Mutating an antibody Fv against a Halobacillus DNA-binding protein

The target is a sigma factor-like helix-turn-helix DNA-binding protein from Halobacillus: MAALSMITKNDAAFYRNMIGLGIKNPQKSKRSPFYNLLKDCNSEEYMRFIKVYKTMQYVLSEREKLVLNKIYGVDSEIEVMINIAKEINVTRERVRQIRYRANVKILRELNRRFETC

The starting Fv, numbered sequentially along each chain: VH: QVQLQQSGSELVRPGASVKLSCKASGYTFTDYFMHWVKQRPGQGLEWIGTIVPSNGDTYYDEKFKNKATLTVDTSSSTAFMQLSSLTSEDSAVYFCTRTPPGPTPTYNLKYWGQGTLVTVSA VL: QAVVTQESALTTSPGETVTLTCRSSTGAVVNEHFVNWVQEKPDHFFTGLIGDTKKRLPGVPARFSGSLIGHKAALTITGAQTEDESVYFCALVSVVLLVFGGGTKLTVL

Predicted structure:
């Protein structure tokens, strides 16, 4: 796992691009950049994404953190939303809503820090 | 009046542990990050780690991951740092300092504790 | 990890203008580093002078200013005074992370 280090404006932009594709109700395409990111948890791109995520996760509630950790494979295996829903006894749609809100919180805070001029 | 009041000097033996405290007053403790910083004689400042008091999340420099443990007690507005398996290289002055969680209004290190001297001696 | 470098020592005289610099090993210092300048006076008395690269913190004399010059952050003391004899640290801030420079000892003779 990558050591915690300073994140740059370019790291934040990379994260936004990956999450933006996931938030815009993306096609369930196996060619999407976000899907490919999660295929290799040893890649430089995955490590870069996780570095930003772990730095910013302090803005999340415990449930939001639990959901995103499982989706991204932080401190757990990567899980699909239907399995996460079963584990926390909610609908898959509720997990989708939690994921969406969590992603918005992180993107909003990144924008405050790196898009202010 | 923002104040960060640190615990007193510690003289300890190698292999022991020590728990330092930093009591905050004059502001809402859970609204700010709390950082811990090491200063050895003749050396600059080293960031040890940061704790988010509102939820207990911790972040550590790689060098200190297995040395320092950061905690808070929000009911007493106090941050703690435990240093374990002490060696002579841990002899230093340790500071707490706070920052806002973001750049608004100003991301600043204005306020520091007075420092706690830890001396590790056989 | 970024290494932040400052001049180890500088000497000036009362009334002179002096500039301390802060460089990062990973590239240019920019506004999103939210550079802070901190003063250490004798007996480990630390206080912040500048936040967000350029913002003078409350109670800090107007002779202190922060800027970006070239690829470095800079602390400028315009009209140095004898009480400005101190060690000055810069810090780069990345959300929860702090990276300190080695400190500059300023002597005012």
């Amino acid at each position: 796992m990558a050591a915690l280090s300073m994140i740059t404006k370019n790291d934040a932009a990379f994260y936004r691009n990956m999450i933006g594709l996931g938030i815009k109700n993306p096609q369930k395409s196996k060619r999407s950049p976000f899907y490919n990111l999660l295929k290799d948890c040893n890649s430089e791109e995955y490590m870069r994404f996780i570095k930003v995520y772990k730095t910013m996760q302090y803005v999340l509630s415990e449930r939001e953190k639990l959901v995103l950790n499982k989706i991204y494979g932080v401190d757990s295996e990567i899980e699909v939303m239907i399995n996460i829903a079963k584990e926390i006894n909610v609908t898959r749609e509720r997990v989708r809503q939690i994921r969406y809100r969590a992603n918005v919180k992180i993107l909003r805070e990144l924008n405050r820090r790196f898009e202010t001029c | 009046q923002v104040q960060l009041q640190q615990s007193g000097s510690e003289l300890v033996r190698p292999g022991a542990s020590v728990k330092l405290s930093c009591k905050a007053s004059g502001y809402t403790f859970t609204d700010y990050f709390m950082h811990w910083v090491k200063q050895r004689p003749g050396q600059g400042l080293e960031w040890i780690g940061t704790i988010v008091p509102s939820n207990g999340d911790t972040y550590y420099d790689e060098k200190f991951k297995n040395k320092a443990t950061l905690t808070v007690d929000t009911s007493s507005s106090t941050a703690f740092m435990q240093l374990s398996s002490l060696t002579s290289e841990d002899s230093a002055v340790y500071f707490c300092t706070r920052t806002p969680p973001g750049p608004t209004p100003t991301y600043n290190l204005k306020y520091w504790g007075q420092g706690t001297l830890v001396t590790v001696s056989a | 990890q970024a290494v932040v470098t400052q001049e180890s020592a500088l000497t000036t005289s009362p009334g002179e203008t002096v500039t301390l610099t802060c460089r990062s090993s990973t590239g240019a210092v920019v506004n999103e580093h939210f550079v802070n300048w901190v003063q250490e006076k004798p007996d480990h008395f630390f206080t912040g002078l500048i936040g967000d690269t350029k913002k003078r913190l409350p109670g800090v004399p107007a002779r202190f200013s922060g800027s970006l010059i070239g690829h470095k952050a800079a602390l400028t003391i315009t009209g140095a005074q004898t009480e400005d004899e101190s060690v000055y640290f810069c810090a780069l801030v990345s959300v929860v992370l702090l990276v300190f420079g080695g400190g500059t000892k300023l002597t005012v003779l």

All structures and binding outcomes here come from prediction, not measurement.

Problem. Heavy Pro103 in CDR-H3 grazes target Arg112 and Arg113, and heavy Thr104 grazes Arg112. Is mutating Pro103 to Tyr and Thr104 to Trp predicted to impair binding?

Solution. Yes, severely, so the starting design remains the running best. The variant cannot be placed reliably on the target. Two large rings may crowd this edge, or the loop may need its proline.

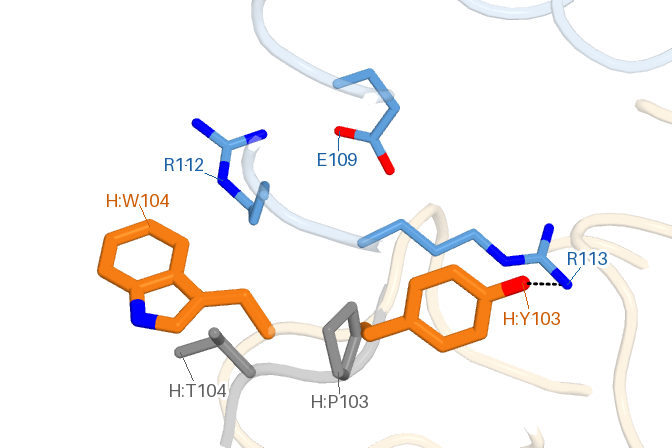
Heavy Pro103 to Tyr and Thr104 to Trp near target Glu109, Arg112 and Arg113, with old side chains gray, new ones orange and target residues blue. Only one of the repeated predictions is pictured each time, with dashes for its possible hydrogen bonds; some don't hold up in repeat predictions, and the text doesn't count them.

Problem. Heavy Asp57 in CDR-H2 forms a salt bridge with target Lys65 but lies near the like-charged Glu62. Heavy Thr106 in CDR-H3 makes no lasting contact. Should Asp57 to Tyr with Thr106 to Leu weaken or strengthen the association?

Solution. It is predicted to strengthen it, and both mutations enter the running best. Tyr57 hydrogen-bonds to target Gln57 and lies against Gln57, Tyr58 and Lys65, while Leu106 stays off the target. Added packing and relief of charge repulsion plausibly explain the gain, though neither mutation is tested alone.

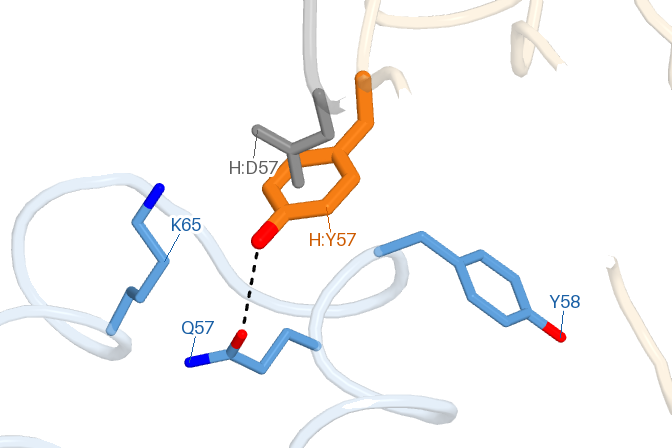
Heavy Asp57 to Tyr beside target Gln57, Tyr58 and Lys65.

Problem. Heavy Phe33 in CDR-H1 rests against target Tyr58 and Arg113, and heavy Tyr57 meets Gln57, Tyr58 and Lys65. Could Phe33 to Gly with Tyr57 to Leu weaken the interaction?

Solution. Yes, the prediction is much weaker, and the pair is dropped. No dependable complex emerges. Removing two rings around target Tyr58 probably costs too much packing, but their shares cannot be separated.

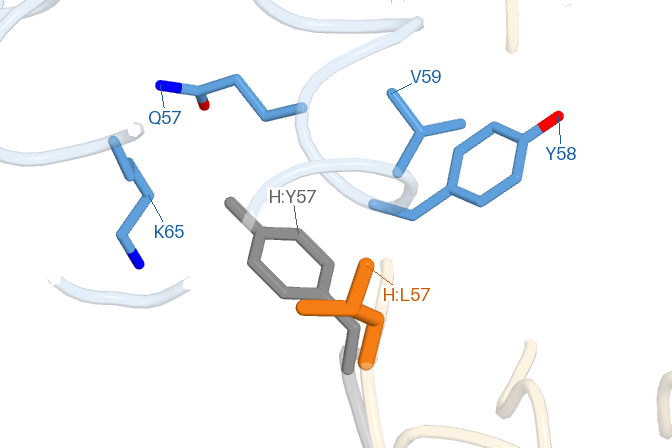
Heavy Tyr57 to Leu, overlaid on the earlier pose, with target Gln57, Tyr58, Val59 and Lys65.

Problem. In CDR-L3, light Ser94 touches target Met6 and hydrogen-bonds to the Ile7 backbone. Light Val95 sits among target Ile7, Thr55, Tyr58, Arg113 and Phe114. Assume Ser94 to Val and Val95 to Leu are introduced. Is binding predicted to drop?

Solution. Yes, it is predicted to drop, and neither is kept. Val94 touches target Met6 and Phe114 but has no hydroxyl and loses the hydrogen bond. Leu95 loses Thr55 and Tyr58. Polarity and shape seem to matter more here than extra hydrophobic bulk.

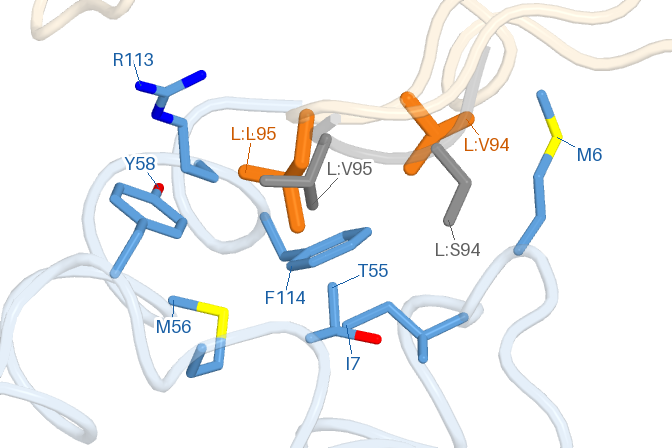
Light Ser94 to Val and Val95 to Leu amid target Met6, Ile7, Thr55, Tyr58, Arg113 and Phe114.

Problem. Heavy Tyr59 in CDR-H2 lies against target Leu4, Thr55 and Tyr58 and hydrogen-bonds to the backbone of the last two. By your best estimate, does Tyr59 to Thr strengthen, weaken or preserve binding?

Solution. It weakens it greatly, by this estimate, so Tyr59 stays. The variant's position on the target is uncertain. Threonine retains a hydroxyl but is probably too short to reach the backbone or fill the ring's space.

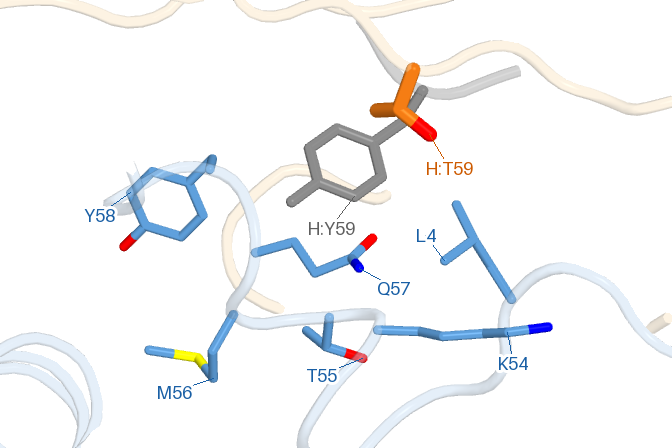
Heavy Tyr59 to Thr with target Leu4 and Lys54 through Tyr58.

Problem. Heavy Tyr59 offers that same patch both a ring and a hydroxyl. Explain what Tyr59 to Phe is expected to do to binding.

Solution. It impairs predicted binding, though less than threonine does, and is discarded. Phe59 still touches target Leu4, Thr55 and Tyr58 but loses both hydrogen bonds. Together, the two variants suggest that ring and hydroxyl each contribute.

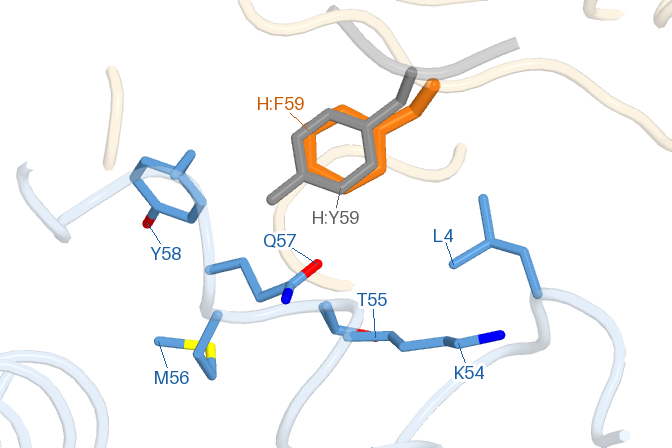
Heavy Tyr59 to Phe with target Leu4 and Lys54 through Tyr58.

Problem. Heavy Tyr57 spans target Gln57, Tyr58 and Lys65, while light Leu97 in CDR-L3 contacts target Ser5 and Met6. Does Tyr57 to Val with Leu97 to Ala impair modelled binding?

Solution. Yes, modelled binding is badly impaired, and the running best stands. Val57 reaches only target Tyr58, and Ala97 merely brushes its former partners. Shorter side chains likely leave gaps at both sites.

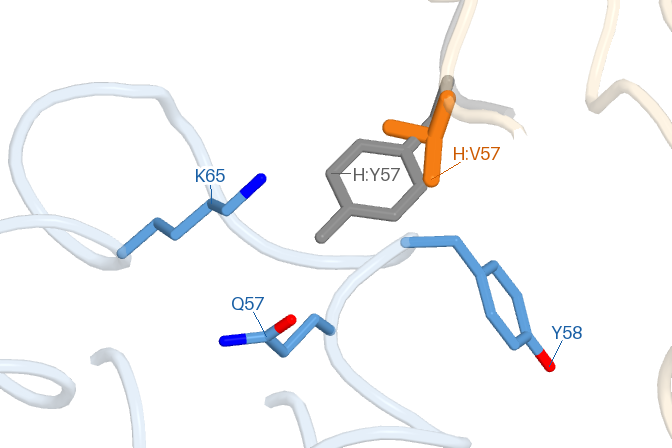
Heavy Tyr57 to Val beside target Gln57, Tyr58 and Lys65.

Problem. Heavy Asn55 in CDR-H2 hydrogen-bonds to the backbone of target Tyr58. Does the Asn55 to Asp variant weaken or strengthen the predicted association?

Solution. It weakens the predicted association sharply and is set aside. No credible binding arrangement is found. If the amide donates its hydrogen bond to a backbone carbonyl, aspartate would replace that donor with a poorly suited negative charge.

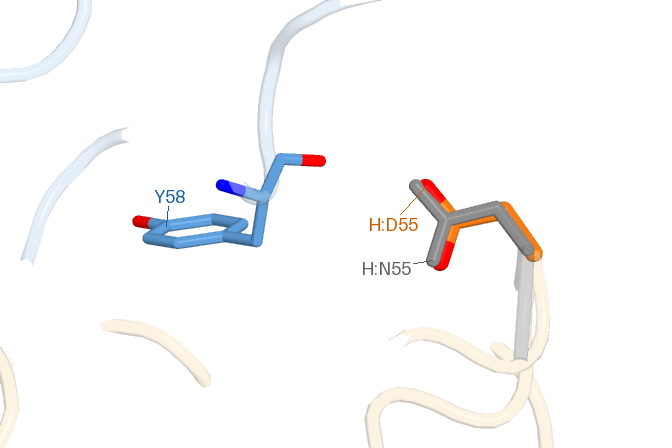
Heavy Asn55 to Asp, overlaid on the earlier pose, with target Tyr58.

Problem. Heavy Tyr107 in CDR-H3 hydrogen-bonds to target Arg113, and light Leu92 in CDR-L3 touches target Met6. Could Tyr107 to Lys with Leu92 to Arg weaken the interaction?

Solution. Yes, a large loss is predicted, and both are rejected. The complex cannot be modelled with assurance. Lysine may repel target Arg113, and arginine may suit the nonpolar surroundings of Met6 poorly. Either could be responsible.

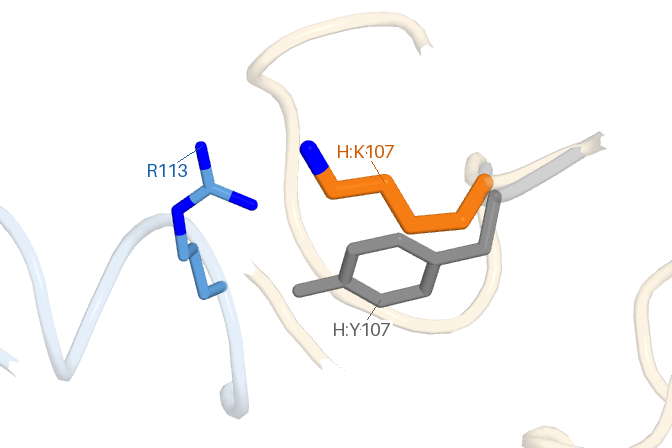
Heavy Tyr107 to Lys, overlaid on the earlier pose, with target Arg113.

Problem. The backbone of heavy Pro101 in CDR-H3 hydrogen-bonds to target Arg113, and light Ser94 engages target Met6 and Ile7. With Pro101 to Trp and Ser94 to Leu, is binding predicted to drop?

Solution. Yes, it is predicted to drop steeply, leaving the running best unchanged. The variant has no well-defined placement. Tryptophan could reshape the heavy loop, while leucine brings bulk and no hydroxyl to the light one.

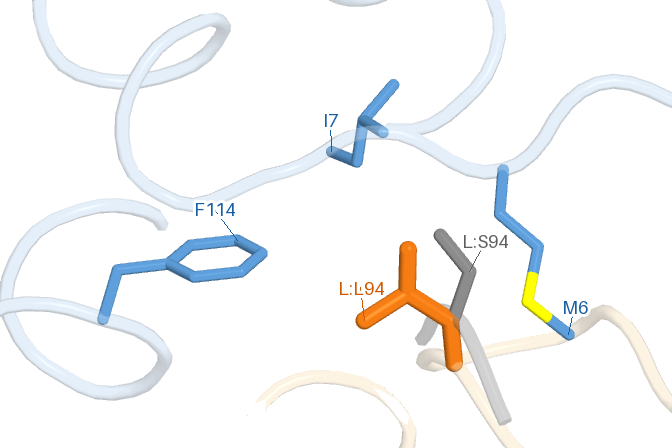
Light Ser94 to Leu near target Met6, Ile7 and Phe114.

Problem. Light Val99 in CDR-L3 touches target Met6. What is your best estimate of whether Val99 to Leu strengthens, weakens or preserves binding?

Solution. It roughly preserves it, by this estimate, and the running best keeps valine. Leu99 still meets target Met6. Light Val95 adds a contact with target Met56, and light Leu97 with target Leu4, without evident benefit. Either aliphatic residue appears to fit.

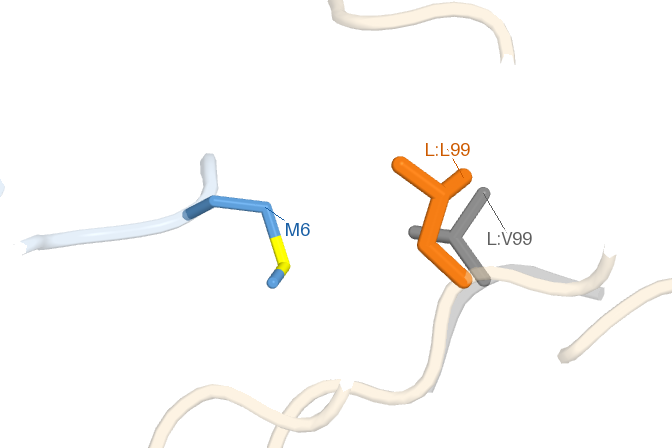
Light Val99 to Leu beside target Met6.

Problem. Light Ser94 and Leu97 together contact target Ser5, Met6 and Ile7. Explain the expected effect of Ser94 to Gln with Leu97 to Arg.

Solution. The pair greatly impairs computed binding and is not retained. No trustworthy pose results. Glutamine may be too long to reproduce serine's hydrogen bond, and arginine puts charge where leucine meets target Met6.

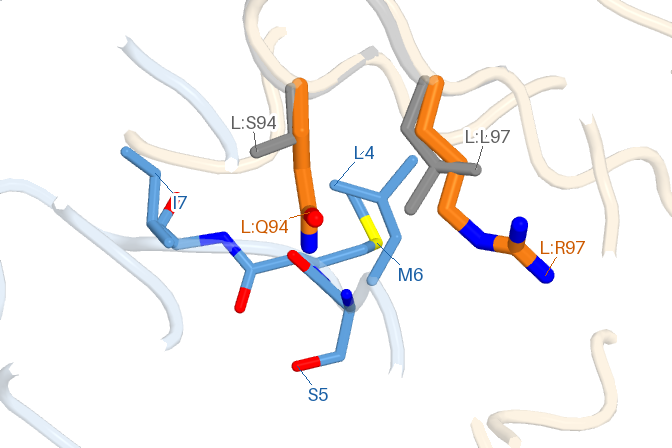
Light Ser94 to Gln and Leu97 to Arg, overlaid on the earlier pose, with target Leu4 through Ile7.

Problem. Light Ser94 lies against target Met6 and bonds to the Ile7 backbone. Is Ser94 to Arg, on its own, predicted to impair binding?

Solution. Yes, drastically, and serine stays. The prediction settles on no convincing complex. Every larger replacement here fares worse, suggesting a tight site suited to a small hydroxyl, although only arginine is tested alone.

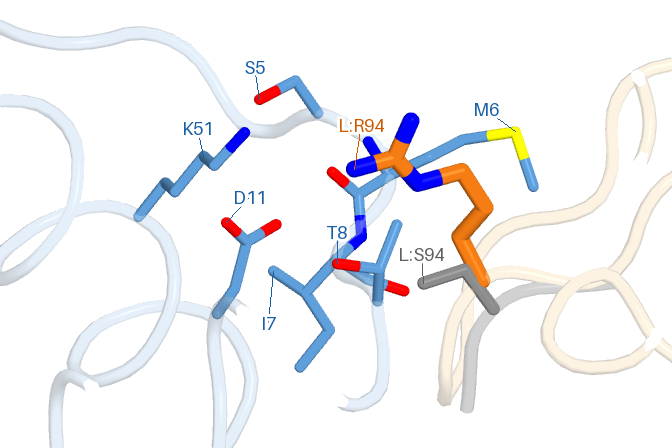
Light Ser94 to Arg, overlaid on the earlier pose, with target Ser5 through Thr8, Asp11 and Lys51.

Problem. Heavy Tyr107 hydrogen-bonds to target Arg113, and light Val96 in CDR-L3 rests against target Tyr58. Should Tyr107 to Asp with Val96 to Phe weaken or strengthen the association?

Solution. It is predicted to weaken it greatly, so neither carries forward. Asp107 makes no stable contact despite having the opposite charge to target Arg113, and Phe96 meets target Leu4 instead of Tyr58. Heavy Tyr57 also loses its bond to target Gln57, and heavy Tyr59 its packing against target Thr55. Aspartate may be too short, or the new ring may displace its neighbours.

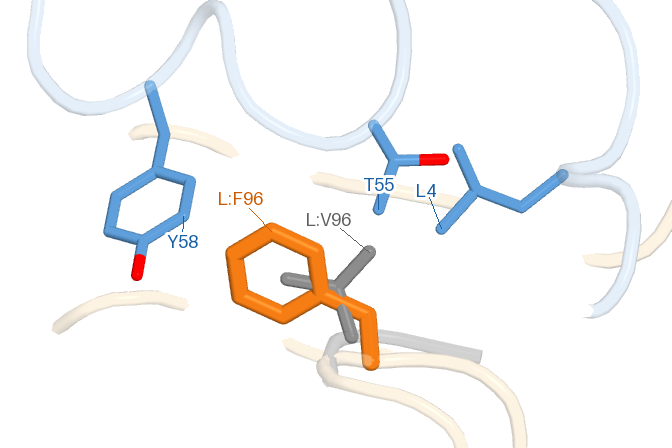
Light Val96 to Phe near target Leu4, Thr55 and Tyr58.

Problem. Heavy Tyr57 hydrogen-bonds to target Gln57 and lies along Tyr58 and Lys65. Could Tyr57 to Glu weaken the interaction?

Solution. Yes, weaker binding is predicted, and tyrosine is kept. Glu57 forms a salt bridge with target Lys65 and touches Tyr58, but loses Gln57. This single mutation suggests that tyrosine's broad contact is worth more here than a charge pair.

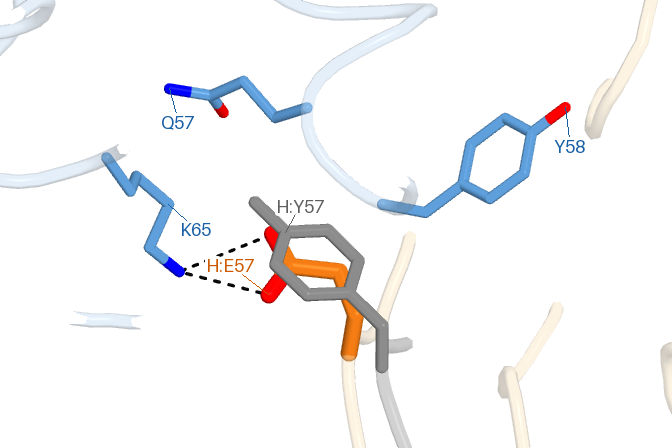
Heavy Tyr57 to Glu beside target Gln57, Tyr58 and Lys65.

Problem. Light His33 in CDR-L1 only skims target Met6. Assume His33 to Pro is introduced. Is binding predicted to drop?

Solution. No, it is predicted to rise, and the mutation joins the running best. Pro33 has no persistent target contact, but light Glu32 gains one with target Thr8 and light Phe34 with target Met6, while heavy Trp47 loses target Leu4. Proline restricts the backbone, so it may help by positioning its neighbours.

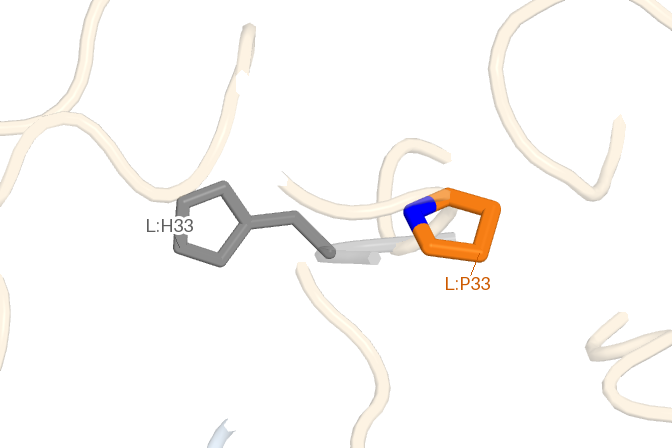
Light His33 to Pro, with the earlier binder overlaid on the variant's pose and no target residue near enough to draw.

The best design overall carries heavy Asp57 to Tyr, heavy Thr106 to Leu and light His33 to Pro. It is predicted to bind far better than the starting design, with a confidently modelled interface.

Its sequence is: VH: QVQLQQSGSELVRPGASVKLSCKASGYTFTDYFMHWVKQRPGQGLEWIGTIVPSNGYTYYDEKFKNKATLTVDTSSSTAFMQLSSLTSEDSAVYFCTRTPPGPTPLYNLKYWGQGTLVTVSA VL: QAVVTQESALTTSPGETVTLTCRSSTGAVVNEPFVNWVQEKPDHFFTGLIGDTKKRLPGVPARFSGSLIGHKAALTITGAQTEDESVYFCALVSVVLLVFGGGTKLTVL

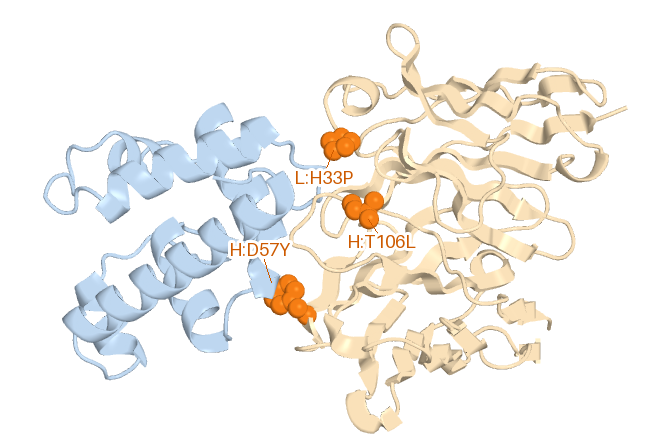
The whole final complex, with the target pale blue, the binder pale orange and side chains that differ from the start as orange spheres.

Around the target helix from Lys54 to Tyr58, the predictions favor aromatic packing combined with hydrogen bonds. That means tyrosine at heavy 57 and 59 and a neutral amide at heavy 55, with heavy Phe33 and light Val96 also against target Tyr58.

Along the target loop from Leu4 to Thr8, they favor a small hydroxyl at light 94 and aliphatic residues around Met6: leucine at light 92 and 97, and valine or leucine at 99. Light Val95 links this loop to both helical patches, and proline at light 33 appears to help indirectly. Near target Arg112 and Arg113, they favor keeping heavy Pro101, Pro103, Thor104's small side chain and Tyr107, though these are changed only in paired mutations.

The predictions disfavor shrinking the aromatic residues, acids at heavy 55 or 57, larger residues at light 94, positive charge beside target Met6, and added bulky rings in either CDR3.